A tryptophan on a loop, followed directly by a pair of glycines, marked the site that a 92-residue minibinder faced on an SMI1 / KNR4 family protein from Planctomycetia.

Target sequence: MMGALNEKILAAVLAHEDTNLSPPATVKAIDAFEKKHNFRFPLSHREFLLQGNGGEVGYARLFGVGESDHMSLEWHVTEMRPELESMAQGPVMPFANDWGGSYFCYDLQKADSNGEYPVLFWNHEYSEEPEDLPLVWSDFAANFVEFLQKIIS

Starting binder: MVILKLHFSRLSDELERELISIIERVLSKYPDEDLVVHVSVYRRRGKYHLSVGVRKIGRPITHYAETAADTPDDVLKDLEEILREQLEKVVQ

The predicted pose of the binder on its target:
């Protein structure tokens, strides 16, 4: 029941006109990223990567696994995770951005019983002045599937 | 048809207008192409971060470049150069 609903949502996202993804990720590339970073993709995100290895989804850009370049999750984790975590209450994993310097991140402290994480939004516009820092993070979605629904609506 | 997707943040109105003027002038040379062009410029910590992504309609981004500039004049110059280069590559 809950799995069938998520499958319908993922299919609708994949069919959306603003979904333009690279060819599917390989299991090897996904597993290599997880091992290197001691991180486990939520099952929903792993299944999405197996359909398309990052790209444009709605107004967001999702990162892919494999080659380390500006489109890759590896590059963005290496470049931004230290700064993101310096402003966070605990470990986070960036996995997408808004094309404009702001990031969507998993809150790794708060895995649910199914291994899904809440999605937080880091707004770069609040990252520079001390008085703005309390606003830099906001709740965005309860999990990856809800995140996808919100960025395509 | 060329679809333009702009992602501007923390820029003056004047700089946004100048960026759009450059983009429109460059894109006017490609009226019959079926492309989507993403242009992002945002200001952070005194730098202007520019990226350009180009794809054919219905396909993933195939051409991408990014840079950071210290001044509005430099980001305007970088935009024109990078945008022309990516478009030339995508249309061959």
């Amino acid at each position: 029941m809950m799995g069938a609903l998520n499958e319908k949502i993922l299919a609708a996202v994949l069919a959306h006109e603003d979904t333009n993804l690279s060819p599917p990720a390989t299991v090897k590339a996904i597993d290599a990223f997880e091992k290197k970073h001691n991180f486990r993709f939520p099952l929903s995100h792993r299944e999405f990567l197996l359909q398309g290895n990052g790209g444009e989804v709605g107004y967001a850009r999702l990162f892919g696994v494999g080659e380390s370049d500006h489109m890759s999750l590896e590059w963005h984790v290496t470049e931004m995770r230290p700064e993101l975590e310096s402003m966070a209450q605990g470990p986070v994993m960036p996995f997408a951005n808004d094309w404009g310097g702001s990031y969507f991140c998993y809150d790794l402290q708060k895995a649910d019983s199914n291994g899904e994480y809440p999605v937080l939004f880091w707004n770069h516009e609040y990252s520079e002045e001390p008085e703005d820092l309390p606003l830099v993070w906001s709740d965005f979605a309860a999990n990856f599937v809800e995140f996808l629904q919100k960025i395509i609506s | 048809m060329v679809i333009l997707k702009l992602h501007f943040s923390r820029l003056s109105d004047e700089l946004e207008r100048e960026l759009i003027s450059i983009i429109e002038r460059v894109l006017s040379k490609y009226p019959d192409e079926d492309l989507v062009v993403h242009v992002s410029v945002y200001r952070r910590r005194g730098k202007y971060h520019l990226s350009v992504g180009v794809r054919k309609i219905g396909r993933p981004i195939t051409h991408y470049a990014e840079t950071a500039a210290d001044t509005p004049d430099d980001v305007l110059k970088d935009l024109e150069e990078i945008l022309r280069e990516q478009l030339e590559k995508v249309v061959q």

The binder's strands and loops lay across that tryptophan, the target's Trp99, and reached the acidic residues around it. All structures and binding changes were computational predictions, unconfirmed by measurement. Each variant was compared with the template, the best design up to that point. Replacements always refer to the binder.

## Positions 5 and 9

Introduced into the binder's first strand, Lys5 to Gln and Ser9 to Val gave a compromised predicted affinity. Gln5 lost lysine's salt bridges to the target's Asp18 and Glu56. Val9 touched the target's Glu125 but lacked the hydroxyl that had hydrogen-bonded to it and His124. Either loss could have mattered.

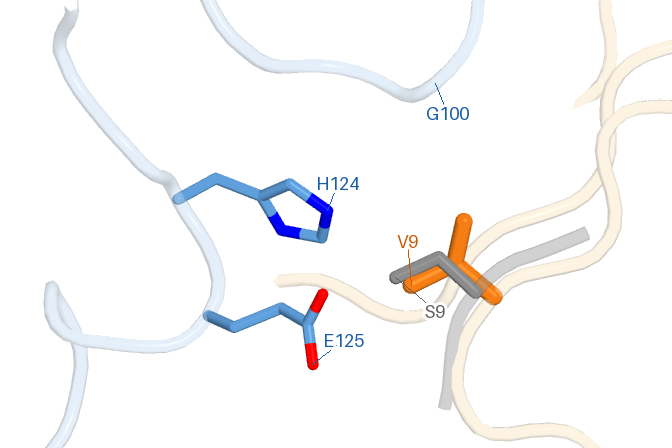
Ser9 to Val near the target's His124 and Glu125, with the old side chain gray, the new one orange and target residues blue. Here and below, any dashes link polar atoms that lie close in one sampled model; some don't hold up in repeat predictions, and the text doesn't count them.

## Positions 5 and 45

Think of Lys5 to Met with Arg45 to Glu as a predicted downgrade to binding. Met5 made no lasting target contact. In the loop, Glu45 kept its backbone hydrogen bond to the target's Glu128, but a salt bridge with Glu83 became a potentially repulsive meeting of negative charges.

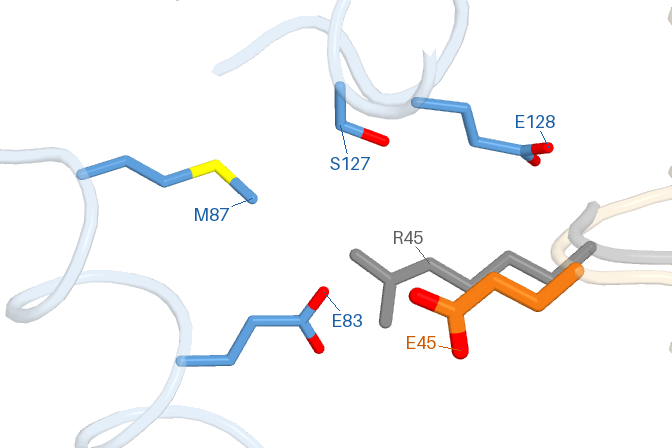
Arg45 to Glu near the target's Glu83 and Glu128.

## Positions 55 and 59

The variant carrying Arg55 to Leu and Arg59 to Tyr was predicted to bind more weakly than the template. On the third strand, Leu55 still touched the target's Asn20 but gave up arginine's hydrogen bond to it and salt bridge with Glu56. Position 59 had only grazed the target, making Leu55 the likelier cause.

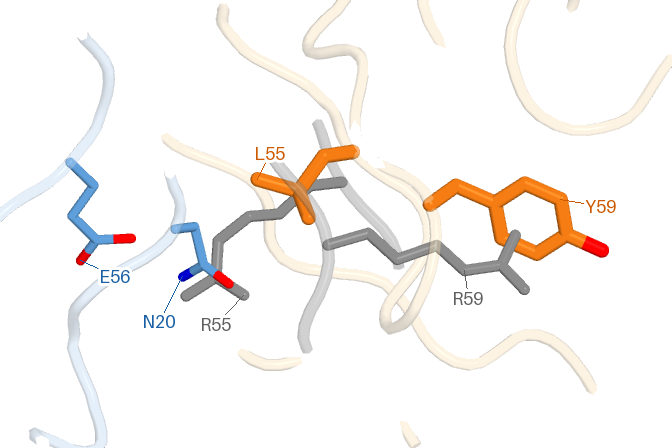
Arg55 to Leu and Arg59 to Tyr, with the target's Asn20 and Glu56.

## Positions 42 and 61

Together, Tyr42 to Phe and Ile61 to Val lowered the modelled affinity. Phe42, on the second strand, covered the target's Gly100, Gly101 and His124 as tyrosine had. The shorter Val61 no longer reached from its loop to the target's Trp99, a plausible but unisolated cause.

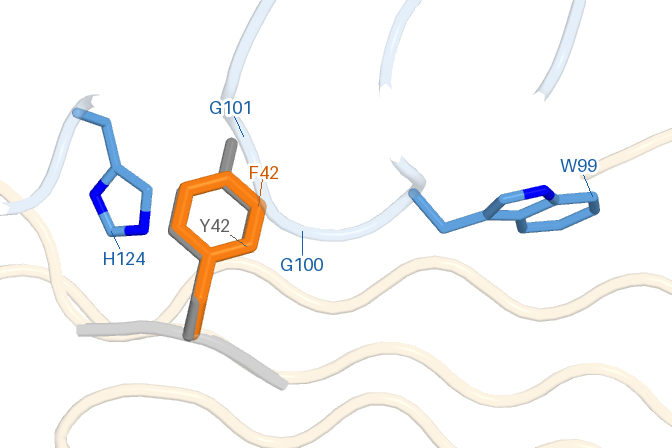
Tyr42 to Phe beside the target's Gly100, Gly101 and His124.

## Position 44

Arg44 to His counted as a neutral replacement for predicted binding. From the second strand, arginine had formed a salt bridge with the target's Glu83 and contacted Trp122, His124 and Ser127. Histidine offered just a hydrogen bond to Glu83, which apparently sufficed. The template kept Arg44.

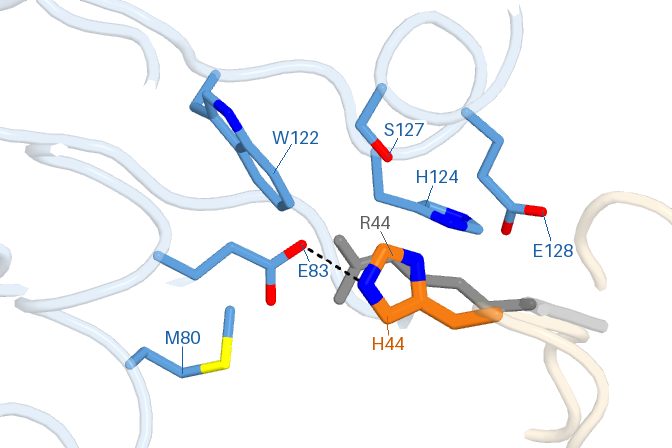
Arg44 to His among the target's Glu83, Trp122, His124 and Ser127.

## Positions 42 and 66

The variant with Tyr42 to Trp and Glu66 to Met was a stronger predicted binder and became the template. Trp42 laid a broader ring over the target's Gly100, Gly101 and His124; glycines leave flat backbone accessible to aromatic rings. On the fourth strand, Glu66 had merely brushed the target's His70 and Trp75, whereas nonpolar Met66 nestled against both and hydrogen-bonded to His70 through its backbone. The credit could not be divided.

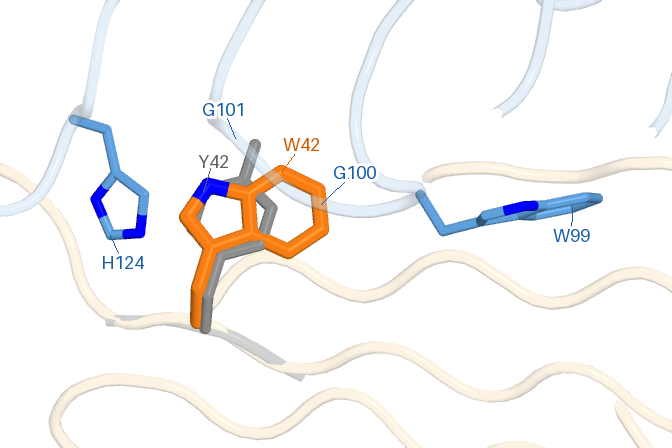
Tyr42 to Trp over the target's Gly100, Gly101 and His124.

## Positions 42 and 64

Introduced together, Trp42 to Asn and Tyr64 to Asp compromised the computed affinity. Asn42 hydrogen-bonded to the backbone of the target's Gly100 but left Gly101 uncovered. In its loop, Asp64 gained a salt bridge with the target's Arg61 and a hydrogen bond to His70, while losing Trp99. Polar groups must shed water to pair up, so the new bonds may not have repaid the lost aromatic surface.

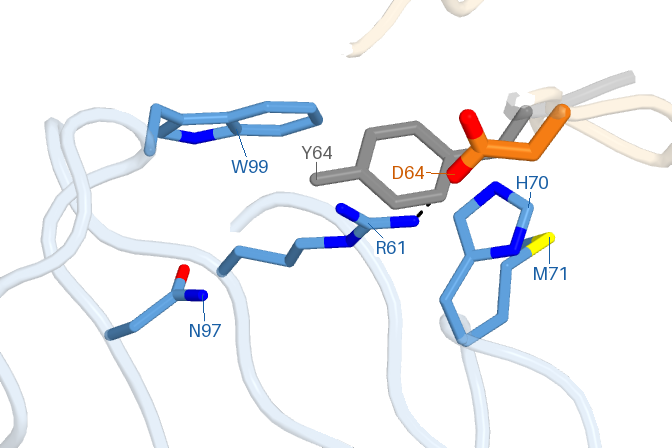
Tyr64 to Asp near the target's Arg61, His70, Met71 and Trp99.

## Positions 45 and 55

Think of Arg45 to Tyr with Arg55 to Tyr as roughly neutral for predicted binding. Tyr45 lost the salt bridge to the target's Glu83, but still held Glu128 and hydrogen-bonded to the backbone of Ser127. Tyr55 traded the salt bridge with the target's Glu56 for a hydrogen bond. Uncharged polar partners seemed an adequate substitute, though neither was carried forward.

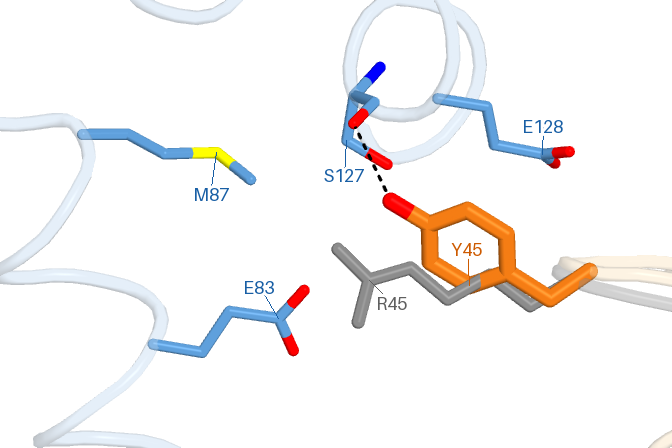
Arg45 to Tyr near the target's Glu83, Ser127 and Glu128.

## Position 45

The Arg45 to Lys variant was about level with the template in predicted binding. Lysine preserved the salt bridge to the target's Glu83 and the backbone hydrogen bond to Glu128, so arginine's additional packing there appeared dispensable. Arg45 stayed.

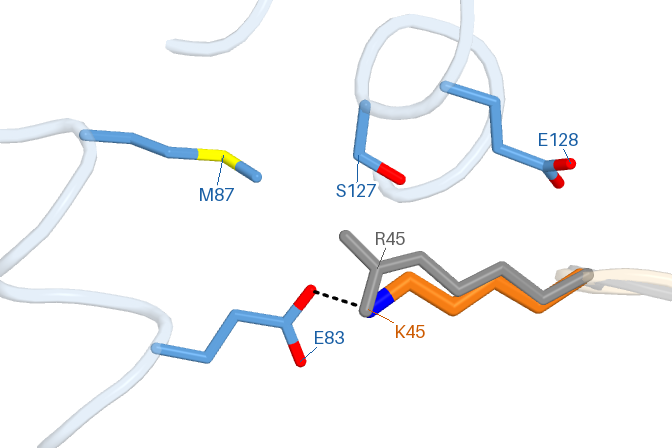
Arg45 to Lys beside the target's Glu83 and Glu128.

## Position 40

Introduced into the second strand, Ser40 to Gly conserved the modelled affinity and was not retained. The hydrogen bond to the backbone of the target's Trp99 disappeared, while the binder's His7 regained contact with that residue. The bond was either minor or compensated for.

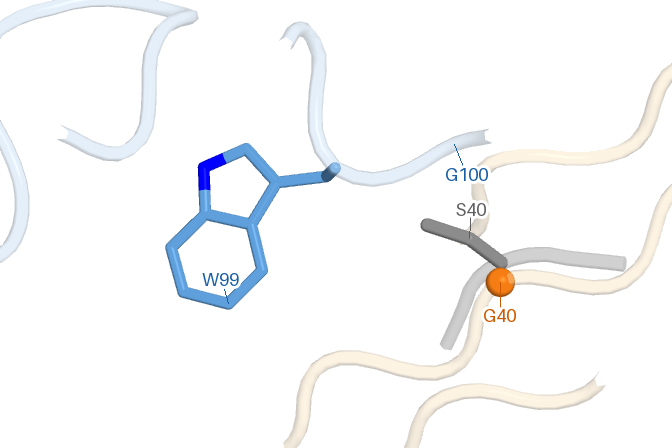
Ser40 to Gly beside the target's Trp99 and Gly100.

## Position 9

Ser9 to Asp amounted to a neutral replacement in the predictions, and Ser9 remained. Aspartate kept the hydrogen bond to the target's His124 but brought negative charge near Glu125. A new hydrogen bond from the binder's His7 to the backbone of the target's Asp98 may have offset this.

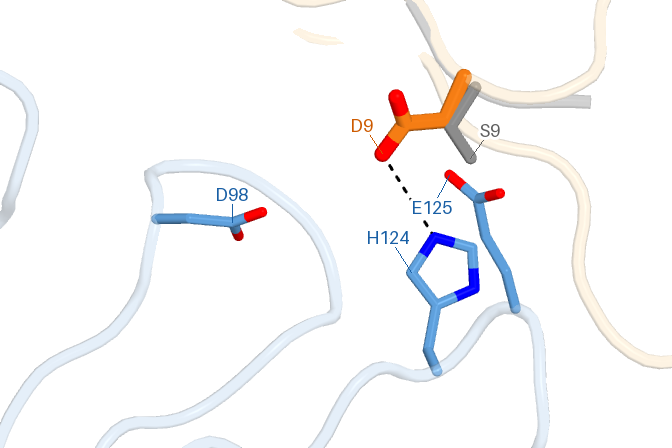
Ser9 to Asp near the target's Asp98, His124 and Glu125.

## Position 60

The Pro60 to Leu variant was a weaker predicted binder. Proline had rested against the target's Leu21; leucine instead made a backbone hydrogen bond to Asn20, and the binder's Ile61 slipped off Trp99. Proline's rigid ring may have held this loop in position.

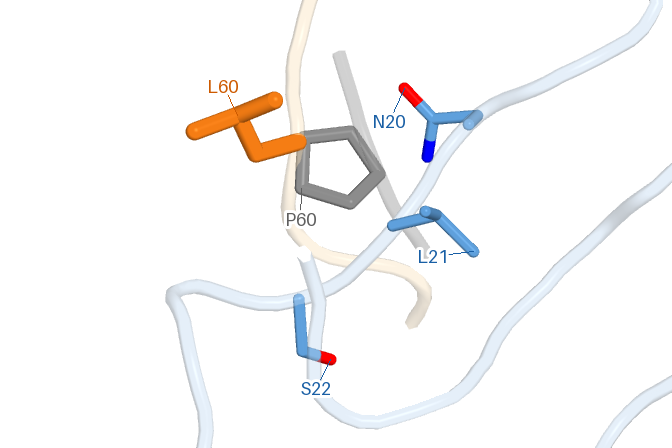
Pro60 to Leu near the target's Asn20, Leu21 and Ser22.

## Position 64

Introduced into the binder, Tyr64 to Val improved the predicted affinity and was carried forward. Valine lost the target's Trp99 but kept Arg61, His70 and Met71, adding a backbone hydrogen bond to His70. The binder's Ile61 also gained contact with the target's Glu56 and Met71. A compact nonpolar side chain perhaps let the loop settle closer, without the cost of burying a charge like aspartate's.

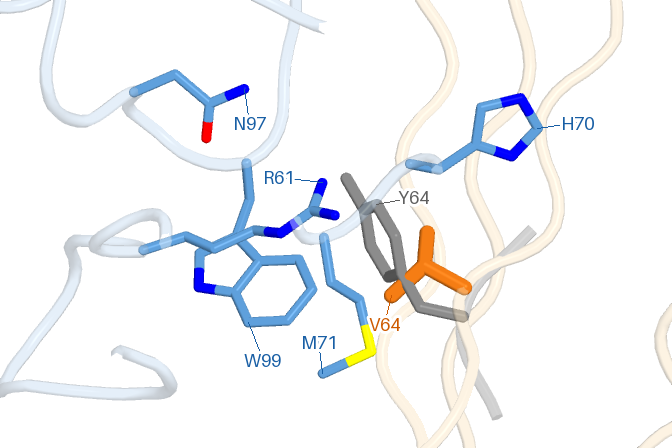
Tyr64 to Val against the target's Arg61, His70 and Met71.

## Position 38

Think of His38 to Asn as neutral for computed binding. On the second strand, asparagine still touched the target's Trp99 but let go of Glu56, suggesting that histidine's hydrogen bond there contributed little. The template kept His38.

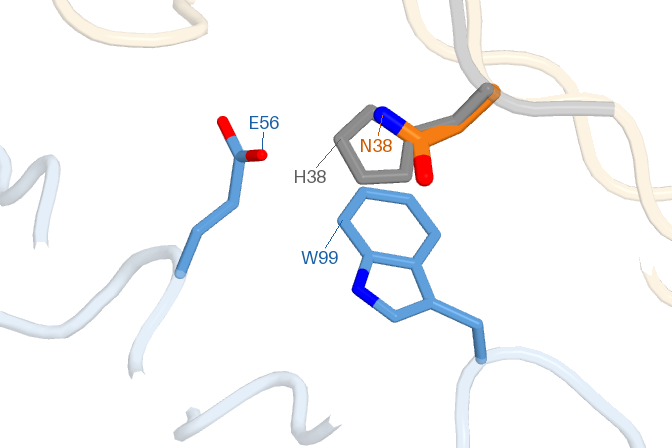
His38 to Asn with the target's Glu56 and Trp99.

## Position 55

The Arg55 to Lys variant was predicted to bind less tightly than the template. Despite its positive charge, the shorter lysine touched only the target's Asn20, and the binder's His38 and Ile61 lost Glu56 too. Since tyrosine had reached Glu56 and been tolerated in a paired replacement, reach and hydrogen bonding probably mattered more than charge.

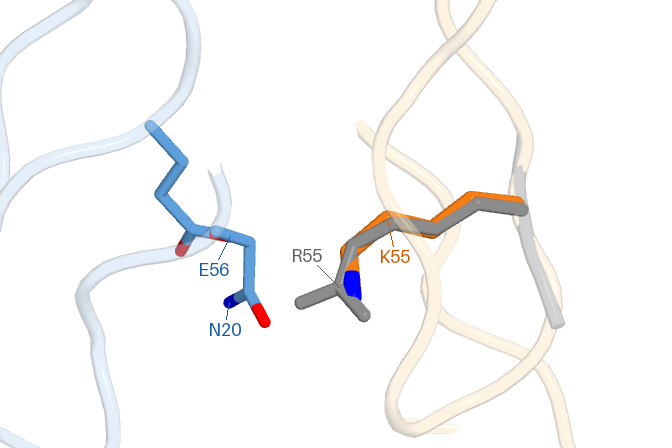
Arg55 to Lys near the target's Asn20 and Glu56.

## Positions 9 and 55

Introduced together, Ser9 to Thr and Arg55 to Gln severely compromised the predicted affinity. Thr9 only skimmed the target's His124 and Glu125, losing serine's hydrogen bonds. Gln55 missed the target's Glu56, and the binder's Ile61 came away from Glu56, Met71 and Trp99. Loosening separate parts of the interface at once may explain the large drop.

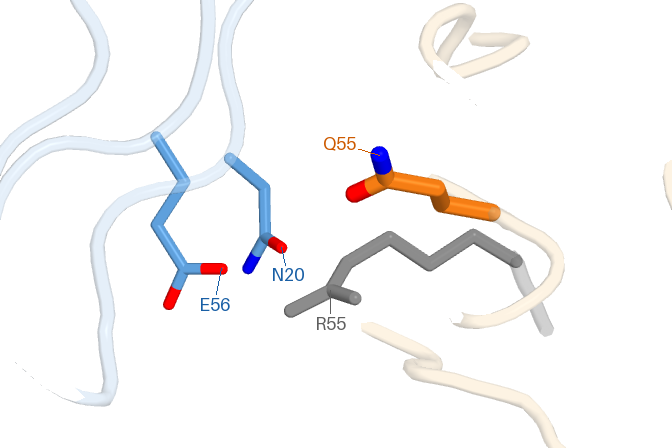
Arg55 to Gln near the target's Asn20 and Glu56.

## Positions 44 and 60

Arg44 to Ser with Pro60 to Ser amounted to a downgrade in modelled binding. Ser44 hydrogen-bonded to the target's Glu128 but, unlike arginine or histidine, did not engage Glu83. Ser60 exchanged contact with the target's Leu21 for a backbone hydrogen bond to Asn20, as leucine had, so losing proline may alone have accounted for the result.

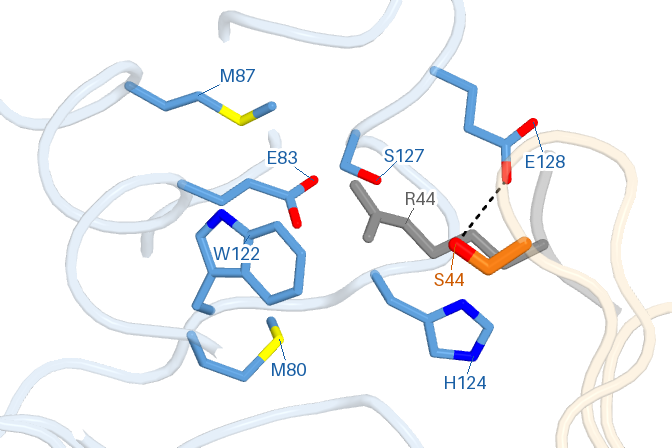
Arg44 to Ser among the target's Glu83, Trp122, Ser127 and Glu128.

## What the target wanted

The best design combined Tyr42 to Trp, Tyr64 to Val and Glu66 to Met. It was predicted to bind better than the starting binder, with a confidently modelled interface.

Final binder: MVILKLHFSRLSDELERELISIIERVLSKYPDEDLVVHVSVWRRRGKYHLSVGVRKIGRPITHVAMTAADTPDDVLKDLEEILREQLEKVVQ

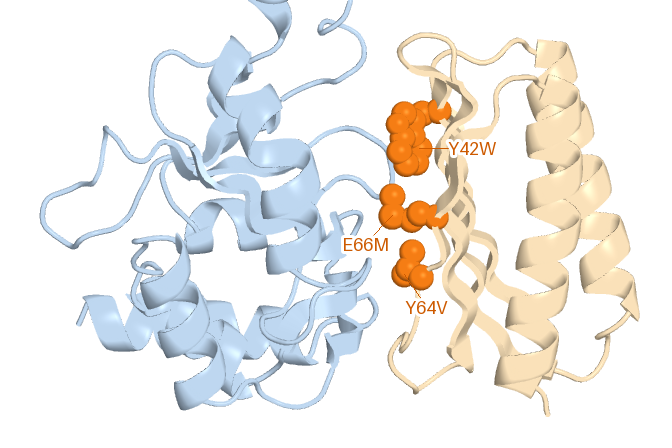
The final complex, with the target pale blue, the binder pale orange and side chains that differ from the start as orange spheres.

The predictions favored a nonpolar core: compact Val64 against the target's Arg61, His70 and Met71, a broad aromatic at binder position 42 over the glycines, and Met66 against His70 and Trp75, although those last two gained only as a pair. They also favored Pro60 and Ile61, which held the binder's loop against the target's Leu21 and Trp99.

Around that core, they favored a long hydrogen-bond donor at binder position 55, such as arginine, that reached the target's Glu56. Binder positions 44 and 45, near the target's Glu83, accepted several sizeable basic or polar side chains, and positions 38 and 40 tolerated smaller ones.

The predictions argued against shortening position 55 or replacing Pro60. On the weaker evidence of paired replacements, they also disfavored removing Lys5, placing valine or threonine at 9, trimming Ile61, putting an acid at 45, and exchanging the rings at 42 and 64 for small polar groups.